# Binder variants against the SnoaL-like domain-containing protein from Nocardia

Target sequence: MWDGDLALAEQIMAPEFTLRYAQPGADLYDDIHDPATFAAAIDKFRTERPGLRFSTQGQPVVEMTAARTGIVARPYGARVVDATGAVVRDISGTDILRFEDGRIVEVWSVSGGLAGRSFYA

Starting binder sequence: DDDDDDDDGLFMLLKRMLEMQILMLLLPADPGETVTVEFNVNASASDPAKKEFIDDVRDLVKAVTKVNLKVILEINGKRYEFESTPKQ

Folding the sequences together gives this model.
């Protein structure tokens, strides 16, 4: 259990939320509905980490239905860079985040996983 | 009567996206590792709303102590860089 990770998760996620990850091997996320369980599942979220970088891609699509309530969709990139500076993974995916009262209540996420491709390959 | 409140809502949602990306890097990382997020947005927004967002990101990165978190934020072509100092 990572106390710092839990504090951030509790700040941004609702006390009860839904994760809908459609990546290969992601069915374990189906049973995670609260920040403490999310933080405790850290080994299941592991990726190759040296030089791991996230980036935004494209532009966000946003629909607000009330103050601090709405949905945002955006493509993302993920890169893993080895010790020599070479990119050894370069993948893209898309996240959709739904918010109520400023906190994430539902996530749809898809990519090809570690074997995936970049949108710009 | 323009929708200045839409600027605040937009940046609130964008900040949550950035925070989620940061969280997904923090969860698997070992203490002291370097993790990087590049976050780009092109938005027609007031200067106060942009400044508030930039200040919020600075405060968020400053609060991270587990890892060396680097955030490269680009708003309408202007670049801002933030870096945390890992707690030893």
């Amino acid at each position: 259990m990572w106390d710092g990770d839990l504090a951030l998760a509790e700040q941004i996620m609702a006390p009860e939320f839904t994760l809908r990850y459609a990546q290969p091997g992601a069915d374990l996320y189906d049973d995670i509905h609260d920040p403490a369980t999310f933080a405790a599942a850290i080994d299941k979220f592991r990726t190759e980490r040296p030089g791991l970088r996230f980036s935004t891609q494209g532009q966000p699509v946003v629909e607000m239905t009330a103050a601090r309530t709405g949905i945002v969709a955006r493509p993302y990139g993920a890169r893993v860079v080895d010790a020599t500076g070479a990119v050894v993974r370069d993948i893209s995916g898309t996240d959709i985040l739904r918010f109520e009262d400023g906190r994430i209540v539902e996530v749809w996420s898809v990519s090809g996983g570690l074997a995936g491709r970049s949108f710009y390959a | 009567d323009d929708d200045d409140d839409d600027d605040d809502g937009l940046f609130m949602l964008l900040k949550r996206m950035l925070e989620m990306q940061i969280l997904m890097l923090l969860l698997p990382a070992d203490p002291g590792e370097t993790v990087t997020v590049e976050f780009n947005v092109n938005a027609s927004a007031s200067d106060p709303a942009k400044k508030e967002f930039i200040d919020d990101v600075r405060d968020l990165v400053k609060a991270v102590t587990k890892v060396n978190l680097k955030v490269i934020l680009e708003i309408n072509g202007k670049r801002y860089e933030f870096e945390s100092t890992p707690k030893q």

All structures and binding outcomes on this page were computed by a model; none was measured in the laboratory.

## p.Glu38Leu

Compared with the starting design, the p.Glu38Leu mutation was predicted to weaken binding to the target. Glu38 sat on the binder's first strand, where its backbone paired with the backbones of the target's Phe54 and Thr56 and its side chain lay against the target's Ser55. With Leu38 the model gave no reliable placement, so the new contacts are unknown. Leucine is nonpolar and uncharged, and losing the acid may be what hurt. The starting design remained the best design so far.

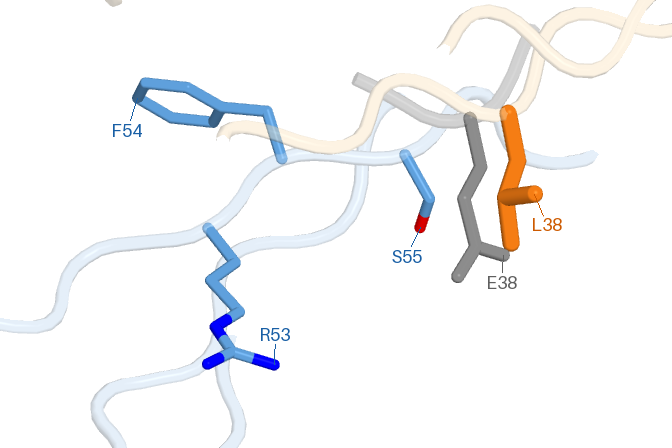
Close-up of the p.Glu38Leu variant near the target's Arg53, Phe54 and Ser55, with the old side chain in gray, the new one in orange and target residues in blue. These views use one predicted model apiece and draw its polar contacts as dashes; the text counts only contacts that most of the models share.

## p.Glu38Arg

From what the model says, p.Glu38Arg likely diminished binding relative to the starting design. The same strand position was involved, with the same backbone pairing to the target's Phe54 and Thr56 beforehand. Again the model could not place the new residue with any certainty. Arginine is polar, unlike leucine, but it reverses the charge of glutamate, which may suit a site close to the target's own Arg53 poorly. The mutation was not carried forward.

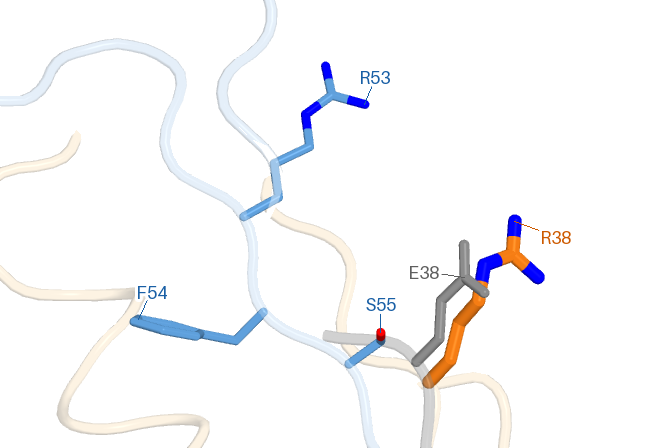
The p.Glu38Arg variant in close-up, drawn with the target's Arg53, Phe54 and Ser55.

## p.Glu19Lys

As far as binding the target goes, p.Glu19Lys was predicted to be strongly detrimental. Glu19 lay on the binder's first helix, against the target's Ile12. The model offered no dependable position for Lys19, so there is no new contact to compare. The mutation swaps a negative charge for a positive one, but the one known contact, with a nonpolar residue, does not explain so large a drop. The starting design was kept.

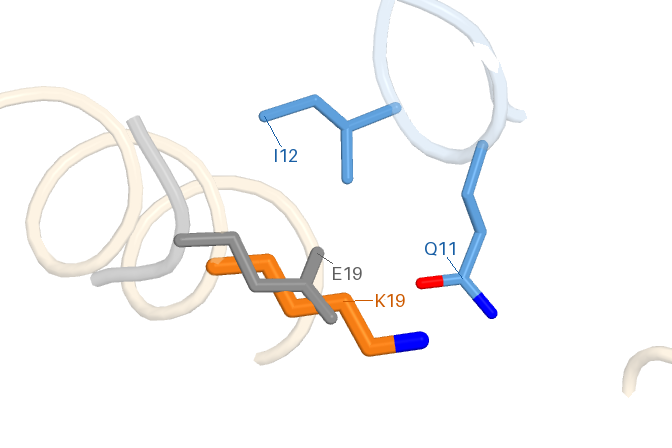
The p.Glu19Lys variant in close-up, drawn with the target's Gln11 and Ile12.

## p.Leu23Met

Predicted binding improved over the best design so far with p.Leu23Met. Leu23, on the first helix, nestled against the target's Leu8, Ala9 and Ile12. Met23 kept all three and added the target's Phe38. Elsewhere, the binder's Glu33 came to rest on the target's Pro50, while the binder's Met24 let go of Phe38 and its Lys66 lost a salt bridge with the target's Asp5. Methionine is longer than leucine and still nonpolar, which probably suits this greasy patch. Met23 was carried forward.

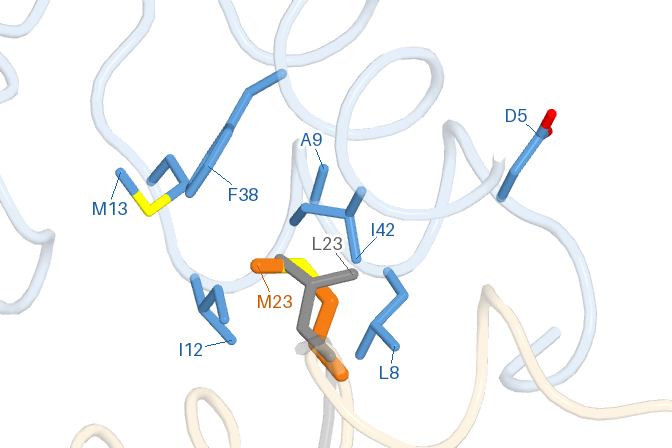
The p.Leu23Met variant in close-up, drawn with the target's Asp5, Leu8, Ala9, Ile12, Met13, Phe38 and Ile42.

## p.Glu19Lys, with Met23 in place

Tested again on the new background, p.Glu19Lys was once more predicted to weaken binding to the target by a large margin. Glu19 still sat against the target's Ile12, and Lys19 again had no trustworthy placement. The neighboring change to Met23 had not made the lysine acceptable to the model, and the contacts still do not say why. The Met23 design stayed the best design so far.

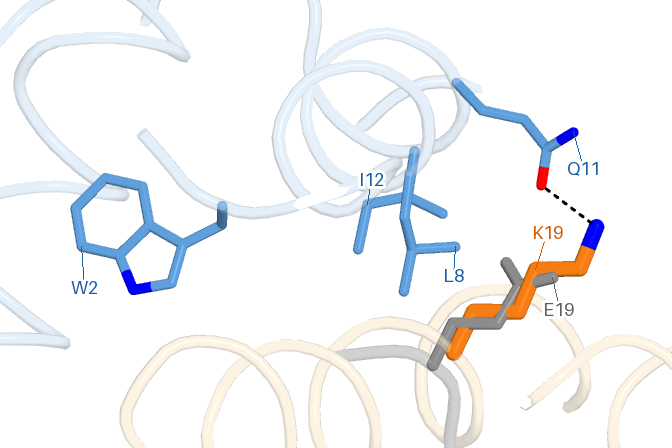
The p.Glu19Lys variant on the Met23 background, drawn with the target's Trp2, Leu8, Gln11 and Ile12.

## p.Met17Thr

From what the model says, p.Met17Thr likely enhanced binding over the best design so far. Met17, on the first helix, packed against the target's Val72, Arg74 and Leu97; Thr17 kept Arg74 and Leu97 but gave up Val72. Around it, the binder's Leu13 reached the target's Arg68 and its Phe39 reached Arg74. In exchange, contacts from the binder's Arg16 to Ile12 and Met24 to Phe54 disappeared, as did a hydrogen bond from Asn40 to Arg74. A smaller side chain with a polar group may suit a spot shared by an arginine and nonpolar residues. Thr17 joined Met23 in the best design so far.

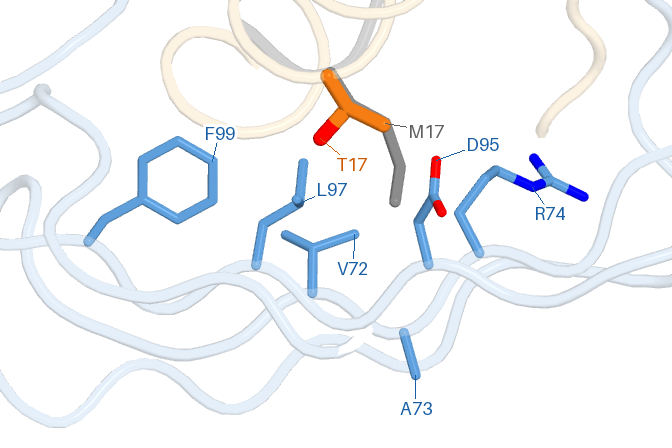
The p.Met17Thr variant in close-up, drawn with the target's Val72, Ala73, Arg74, Asp95, Leu97 and Phe99.

## p.Asn40Thr

As far as binding the target goes, p.Asn40Thr was predicted to be detrimental, and by a wide margin. On the first strand, Asn40 used its backbone to hydrogen-bond the target's Thr56 and Arg74, with a further hydrogen bond to Thr56. Thr40 kept none of these and only rested on the target's Gln59. The binder's Gln21 shifted from Phe54 to Thr56 and Arg74, its Thr17 met Val72, and its Leu25 and Leu27 lost Leu52 and Ala39. Threonine is polar too, but it lacks asparagine's amide, which may be what this position needs. Asn40 was retained.

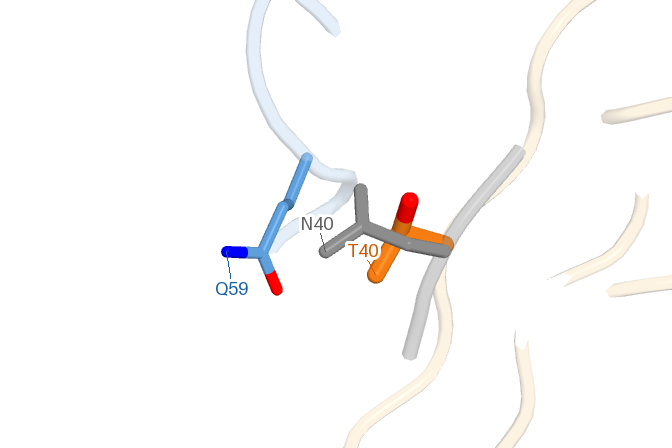
The p.Asn40Thr variant near the target's Gln59, with the earlier binder laid onto the new pose.

## p.Glu33Tyr

With p.Glu33Tyr, predicted binding deteriorated versus the best design so far. Glu33 occupied a binder loop, leaning on the target's Pro50, and Tyr33 made that same contact. The variant even picked up contacts elsewhere, from the binder's Arg16 to the target's Ile12 and from its Met24 to Phe38. A bulky aromatic ring beside a proline would often be welcome, so the contacts do not explain this result. Glu33 stayed.

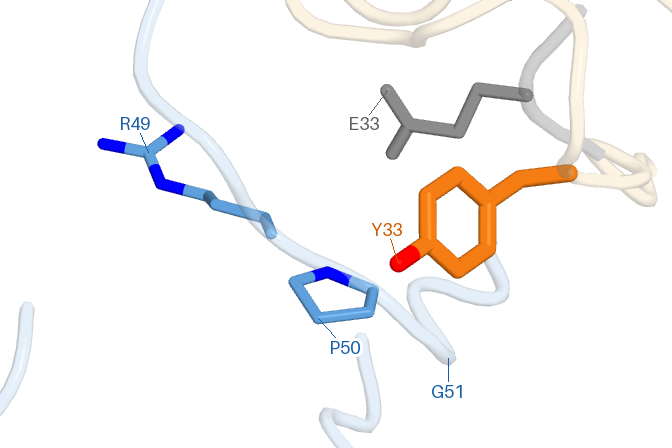
The p.Glu33Tyr variant in close-up, drawn with the target's Arg49, Pro50 and Gly51.

## p.Leu26Ala

The p.Leu26Ala mutation was predicted to weaken binding to the target severely. Leu26, on the first helix, had only a glancing contact with the target's Leu8, and Ala26 had an equally slight one with Trp2. The larger changes came at a distance. The binder's Thr36 lost its backbone pairing with Phe54 and its contact with Arg53, while its Glu33 traded Pro50 for a salt bridge with Arg46. New contacts also formed from Met24 to Phe54 and Pro28 to Asp43. Alanine is much smaller than leucine, and that missing bulk may have mattered more than the direct contact suggests. Leu26 was kept.

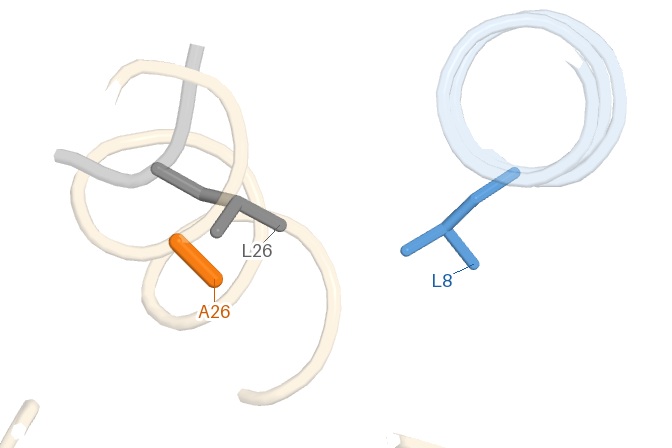
The p.Leu26Ala variant in close-up, drawn with the target's Leu8.

## p.Lys66Ile

From what the model says, p.Lys66Ile likely diminished binding by a large amount. Lys66, in a binder loop, had no lasting contact with the target in the best design so far, though in the starting design it had formed a salt bridge with the target's Asp5. Ile66 only grazed Trp2. The binder's Leu26 also met Trp2, and Met24's backbone hydrogen-bonded Arg46, but contacts from Gln21 to Phe54, Glu33 to Pro50 and Thr36 to Arg53 were lost. Isoleucine removes a positive charge close to acidic target residues, a possible reason for the drop. Lys66 remained.

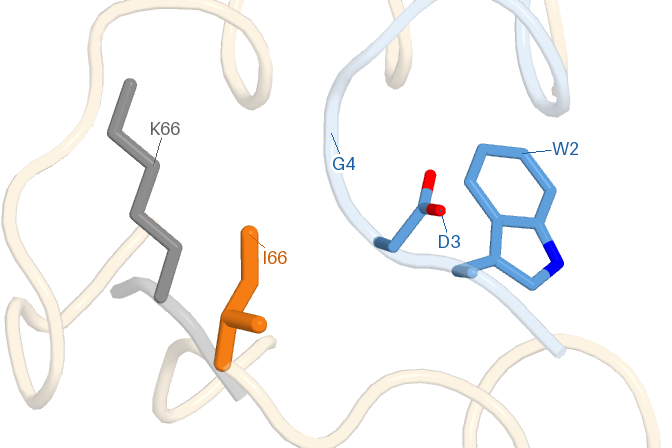
The p.Lys66Ile variant in close-up, drawn with the target's Trp2, Asp3 and Gly4.

## p.Thr17Ala

As far as binding the target goes, p.Thr17Ala was predicted to be highly detrimental. Thr17 had been lying against the target's Arg74 and Leu97, and the model found no convincing position for Ala17. Alanine is smaller still and has no hydroxyl, so the gain seen on going from methionine to threonine was evidently not a matter of size alone. The threonine's polar group may contribute. Thr17 was retained.

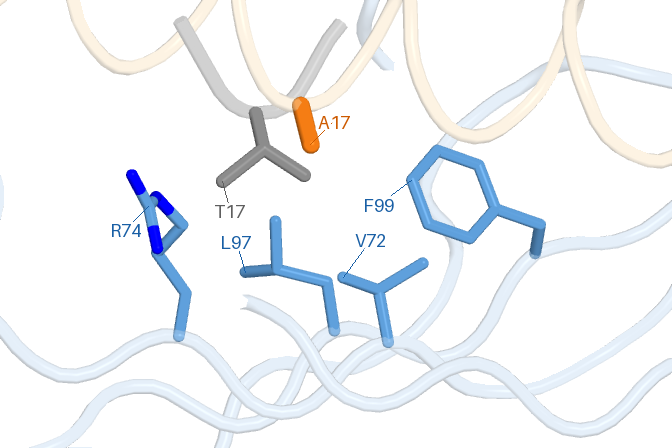
The p.Thr17Ala variant in close-up, drawn with the target's Val72, Arg74, Leu97 and Phe99.

## p.Leu10Lys

Binding was predicted to improve over the best design so far with p.Leu10Lys. Leu10, near the start of the first helix, touched the target's Val62; Lys10 held that contact and added Met64. Nearby, the binder's Met12 exchanged the target's Arg68 for Gly102, and its Asn40 gained a hydrogen bond to Gln59. Lysine pairs a long hydrocarbon chain with a charged end, so it can probably cover nonpolar residues without being wholly greasy itself. Lys10 was carried forward with Met23 and Thr17.

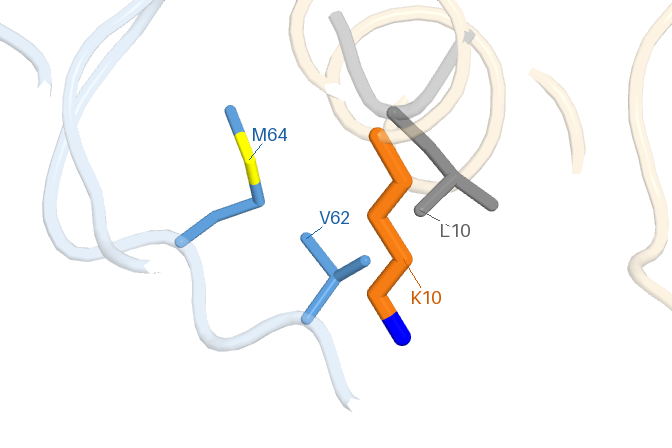
The p.Leu10Lys variant in close-up, drawn with the target's Val62 and Met64.

## p.Met20Phe

The p.Met20Phe mutation was predicted to leave binding to the target about unchanged. Met20, mid-helix, contacted the target's Ile12, Phe38 and Ile104. Phe20 kept Ile12 and Ile104, gave up Phe38, and added Met13, Leu97 and Val107. Other gains, such as the binder's Met24 meeting Tyr21, came with losses, including the hydrogen bond from Glu19 to Gln11. Both side chains are large and nonpolar, which may be why the pocket accepted either. Met20 stayed in the best design so far.

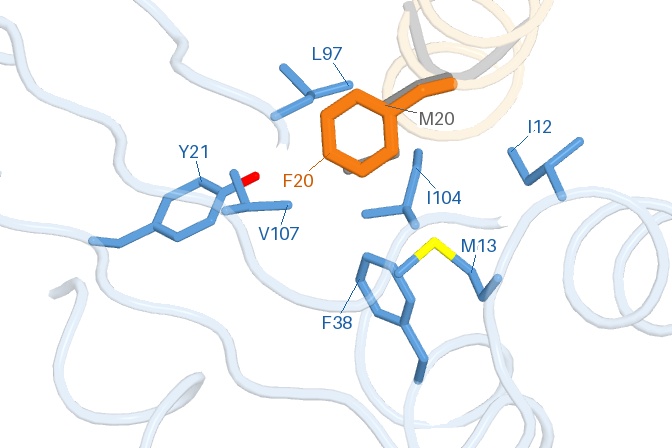
The p.Met20Phe variant in close-up, drawn with the target's Ile12, Met13, Tyr21, Phe38, Leu97, Ile104 and Val107.

## p.Glu38Asp

From what the model says, p.Glu38Asp likely had next to no effect on binding. By now Glu38 formed a salt bridge with the target's Arg53 as well as its backbone pairing with Phe54 and Thr56 and its contact with Ser55. Asp38 reproduced all of these; only a distant contact, from the binder's Leu60 to Trp2, was lost. Aspartate is shorter but keeps the negative charge, which leucine and arginine did not. Glu38 was left in place.

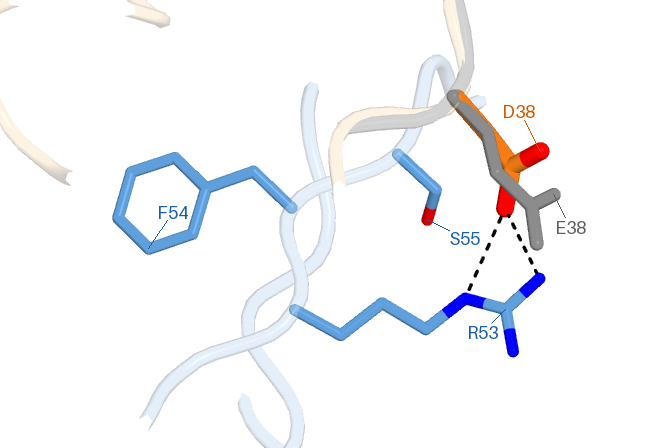
The p.Glu38Asp variant in close-up, drawn with the target's Arg53, Phe54 and Ser55.

## p.Glu19Lys, with Met23, Thr17 and Lys10 in place

As far as binding the target goes, p.Glu19Lys was this time predicted to be roughly neutral. Glu19 hydrogen-bonded the target's Gln11 and packed against Ile12; Lys19 did both and added Leu8. The binder's Gln21 swapped a hydrogen bond to Arg74 for one to Asp95, while its Arg16 moved near the like-charged Arg103. The background now included Thr17 and Lys10, and either or both may have made the lysine tolerable. Glu19 was kept.

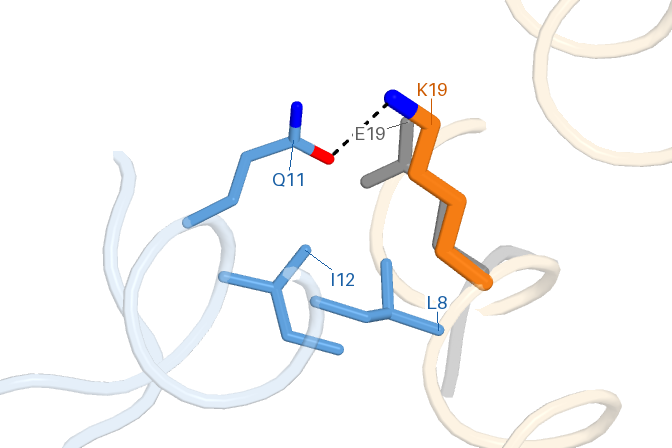
The p.Glu19Lys variant on the Met23, Thr17 and Lys10 background, drawn with the target's Leu8, Gln11 and Ile12.

## p.Phe39Leu

Predicted binding deteriorated sharply versus the best design so far with p.Phe39Leu. Phe39, on the first strand, made only slight contact with the target's Thr56, and so did Leu39. Its neighbors changed more: Thr36 lost backbone pairing with Leu52, Glu38 lost its salt bridge with Arg53, and Asn40 no longer packed against Thr56. Leucine is smaller and not aromatic, so the strand may depend on the ring's bulk. Phe39 was retained.

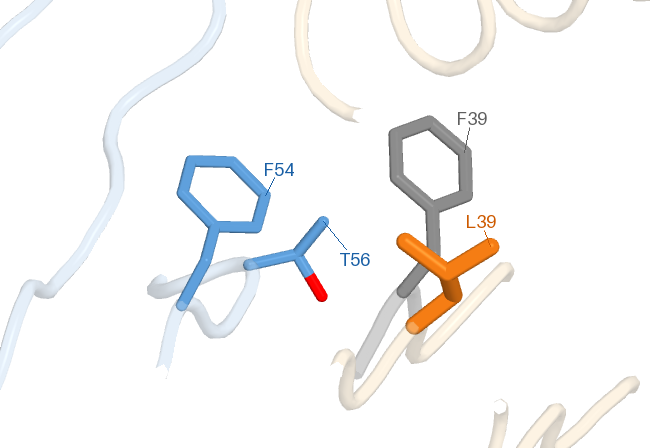
The p.Phe39Leu variant in close-up, drawn with the target's Phe54 and Thr56.

## The best design overall

The best design overall was the one carrying p.Leu23Met, p.Met17Thr and p.Leu10Lys together, predicted to bind far better than the starting design.

Final binder sequence: DDDDDDDDGKFMLLKRTLEMQIMMLLLPADPGETVTVEFNVNASASDPAKKEFIDDVRDLVKAVTKVNLKVILEINGKRYEFESTPKQ

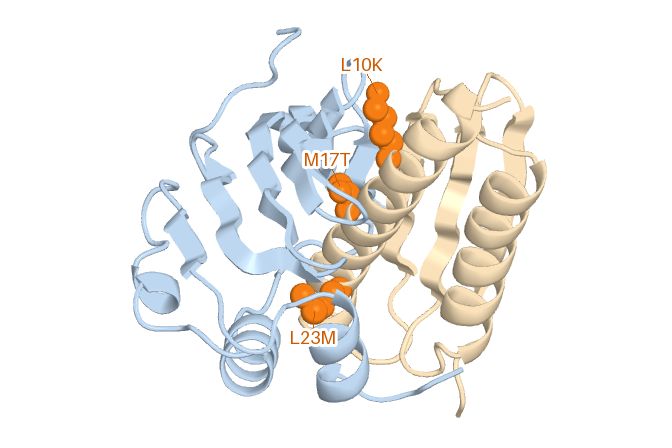
The whole modelled complex, with the target in pale blue, the binder in pale orange and the side chains that differ from the start as orange spheres.

## What this target wants from a binder

The predictions favor a helix with a mostly nonpolar face. Position 23 did best with methionine, set among the target's Leu8, Ala9, Ile12 and Phe38, and position 20 accepted either methionine or phenylalanine. The face should not be greasy throughout, however. Threonine was preferred to both methionine and alanine at position 17, by Arg74 and Leu97, and lysine to leucine at position 10, over Val62 and Met64.

On the strand that pairs with the target's Phe54 and Thr56, the predictions favor an acid at position 38, where glutamate and aspartate were equivalent and leucine and arginine were worse. They also favor asparagine over threonine at position 40 and phenylalanine over leucine at position 39.

Changes to avoid include shrinking Leu26, replacing Lys66 with a nonpolar residue and putting tyrosine at position 33, although direct contacts account poorly for these losses. Position 19 calls for caution: lysine was strongly disfavored on two earlier backgrounds and roughly neutral on the last, so its effect appears to depend on the surrounding residues.